Engineer: The target is a Paenibacillus nucleoside deaminase: MKKYDEDFMRLAVASARDGIERLEFPFGCCIAQDRNRYVFAGNHSLKSGDPTSHAEINTIREWSQRYGAASLKETVIYTTSEPCLMCLGAINWAQIPRVVFGTSLNRCIHHGFSEANIDSAVLTASFPHPVSMEGGILEQECEQLFTLWNKKRRFVDLFSRPYTGERRHERRK

The starting binder is a nanobody: QVQLQESGGGLVQAGGSLRLSCAVSGITSSILVIYWYRQAPGKQRELVAIILDTDFTGYADSAKGRFTISRDNTKNTVYLQMDNLKPEDTAVYYCNAVTEDDDYWGQGTQVTVSS

In silico complex, binder last:
Amino acid sequence: MKKYDEDFMRLAVASARDGIERLEFPFGCCIAQDRNRYVFAGNHSLKSGDPTSHAEINTIREWSQRYGAASLKETVIYTTSEPCLMCLGAINWAQIPRVVFGTSLNRCIHHGFSEANIDSAVLTASFPHPVSMEGGILEQECEQLFTLWNKKRRFVDLFSRPYTGERRHERRK
Amino acid sequence: QVQLQESGGGLVQAGGSLRLSCAVSGITSSILVIYWYRQAPGKQRELVAIILDTDFTGYADSAKGRFTISRDNTKNTVYLQMDNLKPEDTAVYYCNAVTEDDDYWGQGTQVTVSS
């Protein structure tokens, strides 16, 4: 399993790139058991209007539909950005034992996303199921997703957003 | 610089097969990943299949079990074998190559599946 961590993370990156093309937030996720059993999905929250439709949530749902939820305890979740509070909770409800991520939550905040900056170790210490967290996997590729997303948003902002105040401080750094 | 040319599209009856090709030329930096996307009329472009520089492959749900992505490094060409085609597979199919510096798109090839 660990020898394919970078390959599975690249599927998560591909999901994020697809989402950027669809004008969604630049987040992607892959859940895998082995080379033949995996699913991947991106964020769908902007277009659906469902604020909980994060890449991790969508991918857990996709796995559950395809393979059944009971097998999630035998999987690894690969996500381009460190999971937020909501997604860490969902991961533990799913009993996924291992989380691999690219960029830290601080990098997400640096690029203008409003996230609770809470230490994952503090949160997971209270969880009923053990989970390991490993960051920095393909970190530069995952970081570039924010750059691509900013380029796409700058084009959209020029043509389609008459009141841009709701995201006024999130674009530049 | 990097140029992509899709070919192999056409008209096929439901249940039939097509093999799309994406010829890559002008390579001056490492290609990290090649995607196949498709766009049906009036719909957004959607991901179909992925091949990494390690030959690891991934598929969207709509493609799993019916489509196979592969690569011939001696010809710098990536293929999408499409089997058991359905009318909902009708779309323009694009390849997209990502390098360290930028990404590149082909012009697309039309696939039309009649019922």

Numbering each chain sequentially, how does it sit?

Analyst: All structures and outcomes here are computed, not measured. The binder's CDR2 lies against target D7, F8, R10, L11, A14, R35, Y38 and F40. Binder Y35 and N96 hydrogen-bond to target R17, and binder D103 forms a salt bridge with it. The backbones of binder L47 and T57 hydrogen-bond to target D18 and Y38, respectively.

Engineer: Does the first trial, Y35F/L52P, bind better or worse?

Analyst: Worse, by prediction. In CDR1, F35 still meets target A14 but lacks the hydroxyl and loses target R17. In CDR2, proline hardly reaches target D7 and R10, which leucine rested against. Either could be responsible.

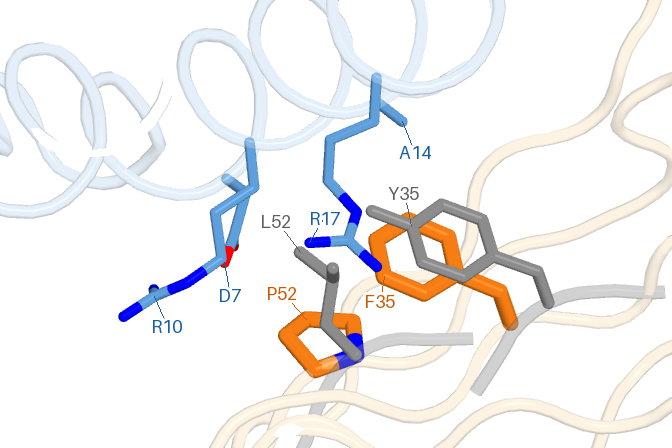
Y35F/L52P near target D7, R10, A14 and R17, with old side chains gray, new ones orange and target residues blue. In every panel, a dashed line is a polar contact in that particular model; only those that persist from model to model count as bonds in the text.

Engineer: Would Y35L/L52N be worth keeping?

Analyst: No, predicted binding declines sharply. The complex is too uncertain to read contacts from, though the mutations remove both the tyrosine against target R17 and the leucine against target D7 and R10.

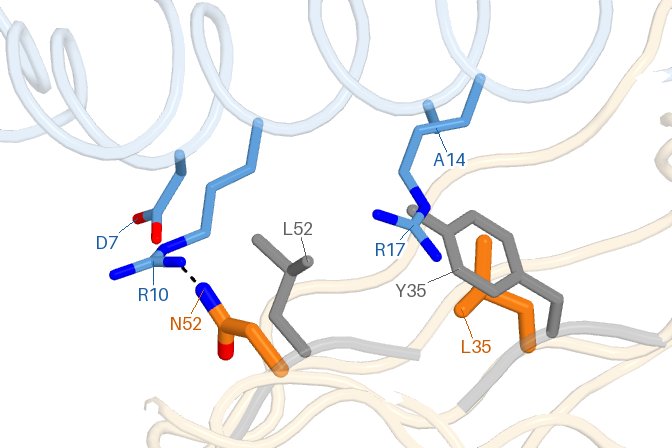
Y35L/L52N near target D7, R10, A14 and R17.

Engineer: What does L32R/T54L do?

Analyst: Predicted binding is essentially unaltered. In CDR1, arginine turns a faint contact with target E141 into a salt bridge, but approaches the positive target R10. L54 trades a hydrogen bond to target D7 for contacts with target Y4 and R35. Gains and losses may cancel.

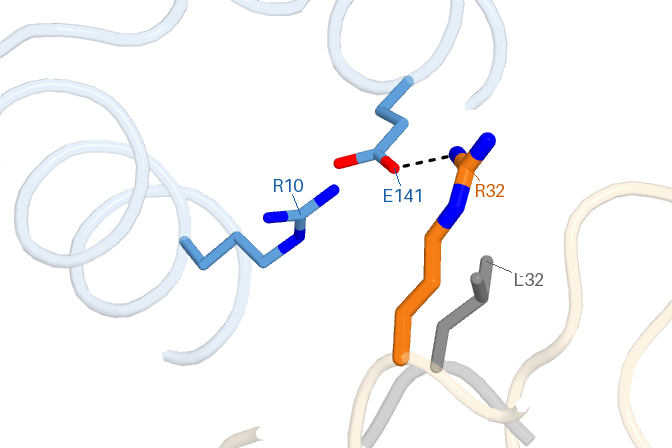
L32R beside target R10 and E141.

Engineer: Does Y35W/D103E strengthen the hold?

Analyst: No, the modelled hold weakens. Tryptophan covers target A14 and R17 without tyrosine's hydrogen bond. In CDR3, the longer E103 loses the salt bridge to target R17 and sits near the likewise negative target E21.

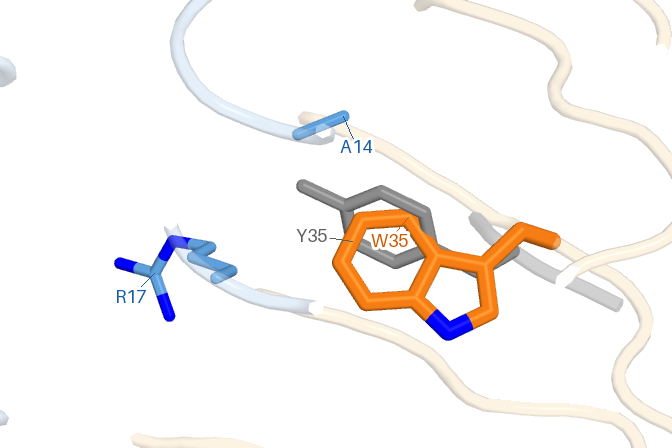
Y35W beside target A14 and R17.

Engineer: Is G58D/N96D better or worse?

Analyst: Much worse in the prediction, with no reliable placement. G58, in CDR2, lies near target L11, Y38 and F40, a greasy patch that probably disfavors charge. But the amide of binder N96, which bonded to target R17, is also gone, so the cause is unsettled.

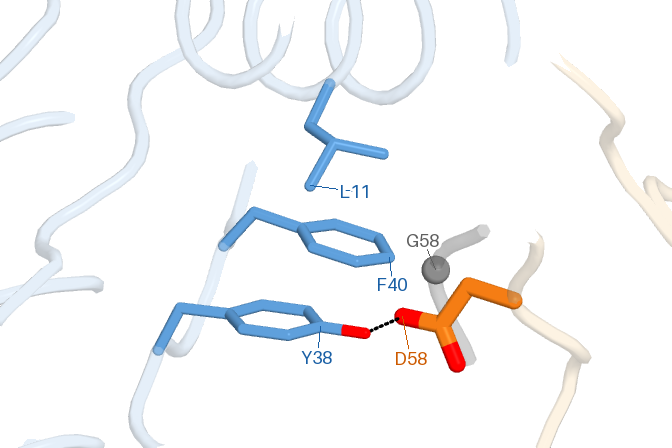
G58D near target L11, Y38 and F40.

Engineer: Would D53A/G58I be worth adopting?

Analyst: No, computed binding declines. Position 53 makes no lasting target contact either way. Isoleucine reaches target L11, Y38 and F40, but the backbone hydrogen bonds to target D18 and Y38 disappear, suggesting that its bulk displaces the binder.

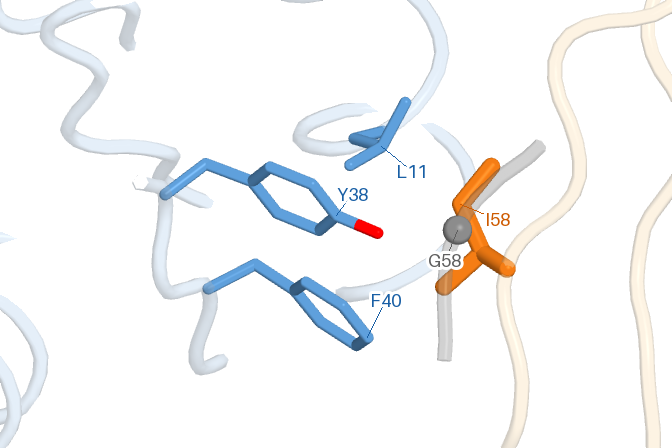
G58I beside target L11, Y38 and F40.

Engineer: What follows from L32K/E100K?

Analyst: Enhanced predicted binding, so this becomes the working design. Position 32 shifts from grazing target E141 to grazing target R10. K100, in CDR3, brushes target Q144, where glutamate had no steady partner, and binder L47 gains target F40. Added positive charge may suit the nearby acidic residues, but such light contacts explain little.

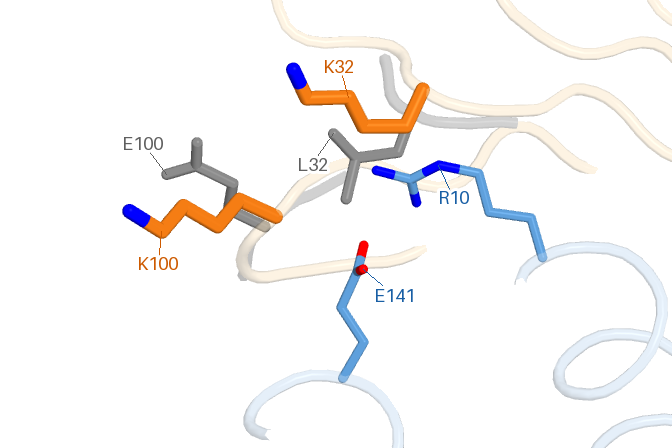
L32K/E100K near target R10 and E141.

Engineer: Does T57G/G58L strengthen that working design?

Analyst: No, it is predicted to be far weaker. Position 57 only skims target Y38, before and after. Leucine presses on target L11 and Y38, while binder Y35 loses target R17 and binder E46 loses its salt bridge to target R22. Bulk at 58 may again shift the binder, though glycine could also loosen the strand.

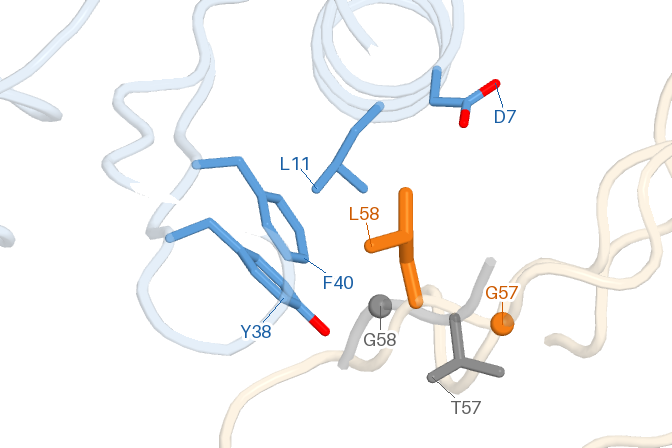
T57G/G58L near target D7, L11, Y38 and F40.

Engineer: Should I expect better or worse from Y35R/Y59N?

Analyst: Worse; predicted binding drops. Arginine makes only glancing contact with target A14, R17 and D18, giving up tyrosine's packing and hydrogen bond. N59, in CDR2, stays as peripheral as its predecessor. Binder L47 also loses its backbone bond to target D18.

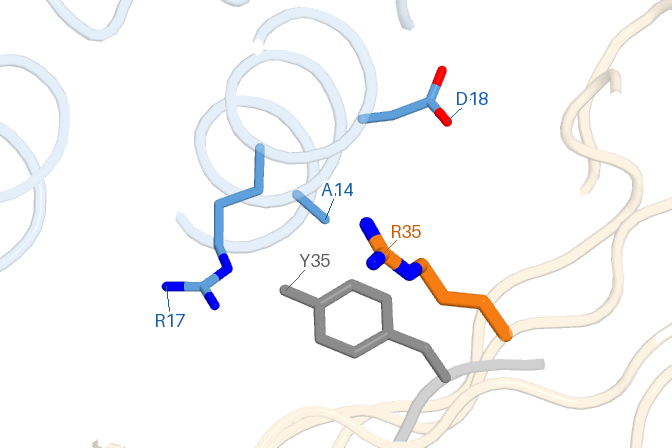
Y35R near target A14, R17 and D18.

Engineer: Is L52N alone worth keeping?

Analyst: No, modelled binding declines. Asparagine hydrogen-bonds to target D7 but surrenders leucine's packing on target D7 and R10, and binder Y35 loses its bond to target R17. Nonpolar coverage seems to matter more here than the new polar contact.

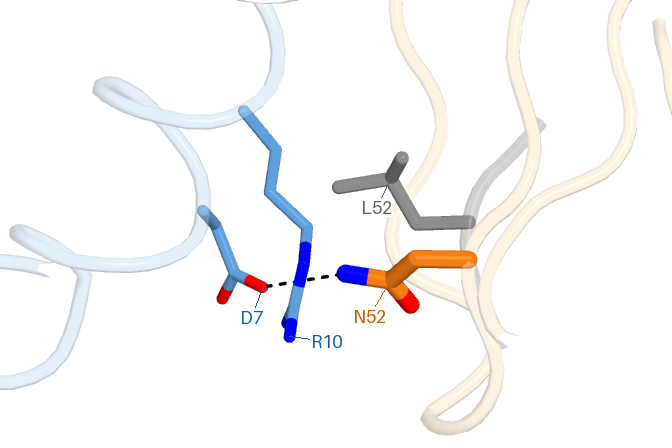
L52N beside target D7 and R10.

Engineer: What is the effect of Y35M/I50F?

Analyst: Reduced predicted binding. In CDR2, F50 keeps isoleucine's contact with target L11 and adds target F40. Methionine retains only target A14, however, and both it and binder N96 lack hydrogen bonds to target R17. That loss may outweigh the extra packing.

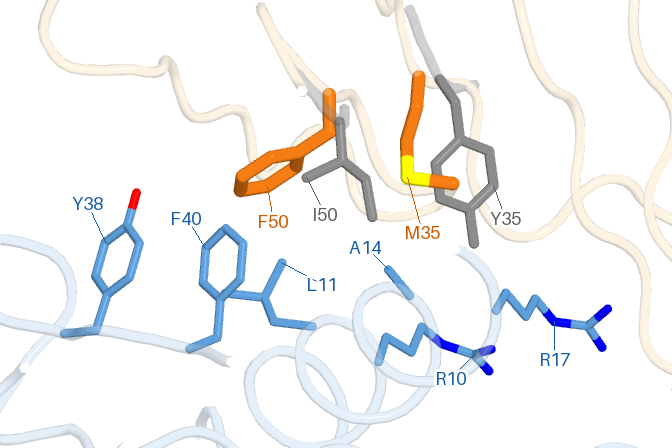
Y35M/I50F near target R10, L11, A14, R17, Y38 and F40.

Engineer: Does V98Y tighten the hold?

Analyst: No, predicted binding stays roughly level, and the working design stands. This CDR3 tyrosine rests on target R17, which valine scarcely reached. Binder I50 trades target L11 for A14 and F40, and binder Q44 leaves target R22, perhaps offsetting the gain.

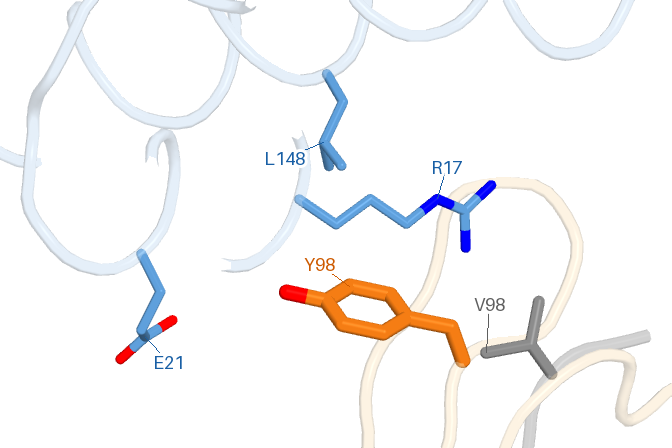
V98Y near target R17, E21 and L148.

Engineer: Does F56M/D101T bind better or worse?

Analyst: Far better, by prediction, and both mutations join the working design. In CDR2, methionine keeps phenylalanine's contacts with target D7, F8 and R35 but releases target L11. Position 101, in CDR3, has no stable contact either way. Binder K32, Q44 and R45 gain packing on target R10, L23 and E21, respectively. A flexible side chain or one fewer negative charge may improve the seating, but this trial cannot separate them.

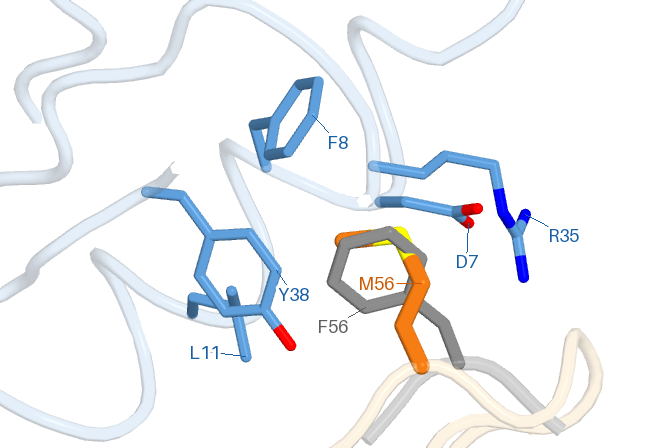
F56M beside target D7, F8, L11, R35 and Y38.

Engineer: Would T57Y/Y59M be worth keeping?

Analyst: No, computed binding falls. Y57 preserves the backbone bond to target Y38, and M59 grazes target F40 as tyrosine did. The contacts leave this drop unexplained.

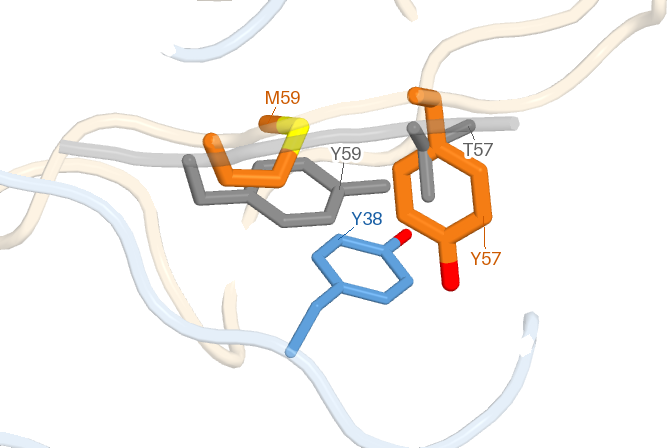
T57Y/Y59M beside target Y38.

Engineer: What does Y35W do by itself?

Analyst: It greatly reduces predicted binding. Both rings lie against target A14 and R17, but binder I50 loses target L11. Tyrosine shows no hydrogen bond in this working design, so I infer a problem of fit, with the larger ring disturbing neighboring packing.

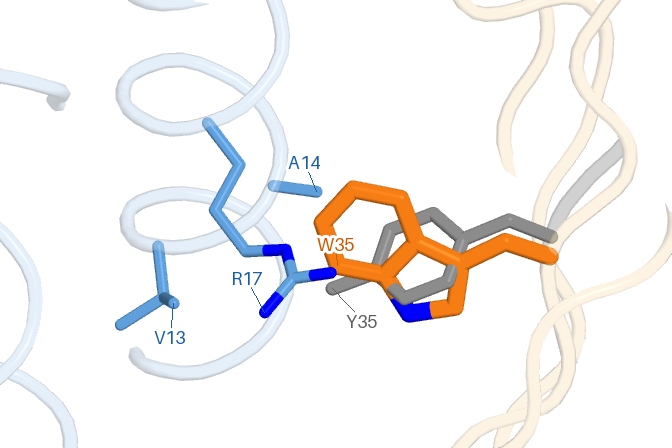
Y35W near target V13, A14 and R17.

Engineer: Does G58A strengthen the hold?

Analyst: Yes, predicted binding strengthens, and the mutation is kept. Glycine only skimmed target F40, whereas alanine nestles against target L11, Y38 and F40. Binder I50 gains target A14, and binder D61 forms a salt bridge with target R66. A methyl group apparently fills a space too tight for leucine or isoleucine.

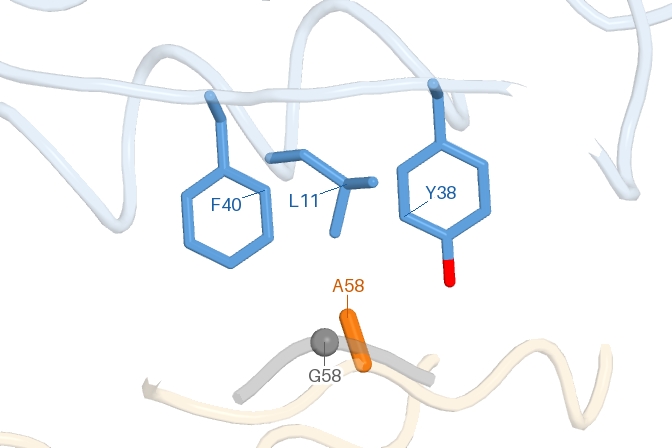
G58A beside target L11, Y38 and F40.

Engineer: Which design is best overall?

Analyst: The one carrying L32K/F56M/G58A/E100K/D101T, with a confidently modelled interface and far better predicted binding than the start: QVQLQESGGGLVQAGGSLRLSCAVSGITSSIKVIYWYRQAPGKQRELVAIILDTDMTAYADSAKGRFTISRDNTKNTVYLQMDNLKPEDTAVYYCNAVTKTDDYWGQGTQVTVSS

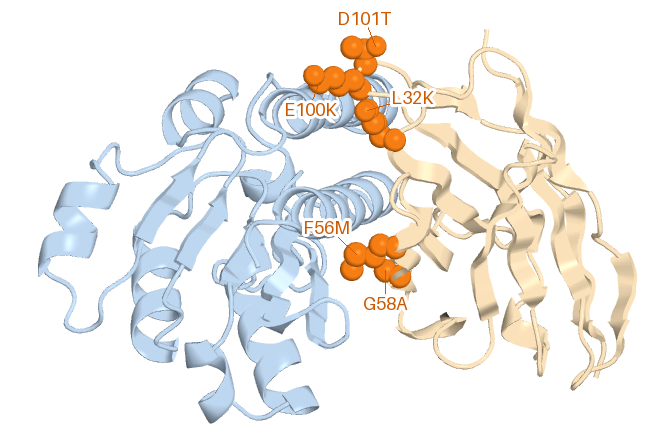
The whole final complex, with the target pale blue, the binder pale orange and side chains that differ from the start as orange spheres.

Engineer: So what does this target want from a binder?

Analyst: The predictions favor closely fitted nonpolar side chains in CDR2: I50 and a small A58 on the patch around target L11 and F40, and L52 across target D7 and R10. Around target R17, they favor keeping binder Y35, the N96 amide and the D103 salt bridge. Binder L47 and T57 supply backbone bonds, while binder R45 and E46 pair with target E21 and R22. Binder M56 with T101, and K32 with K100, are favored as pairs, with individual credit unknown.

The predictions argue against tryptophan at binder position 35 and asparagine at 52. Less certainly, because those mutations came paired, they disfavor other replacements of binder Y35 and bulk or negative charge at 58. Extra contact seems to help only when the surrounding interface stays seated.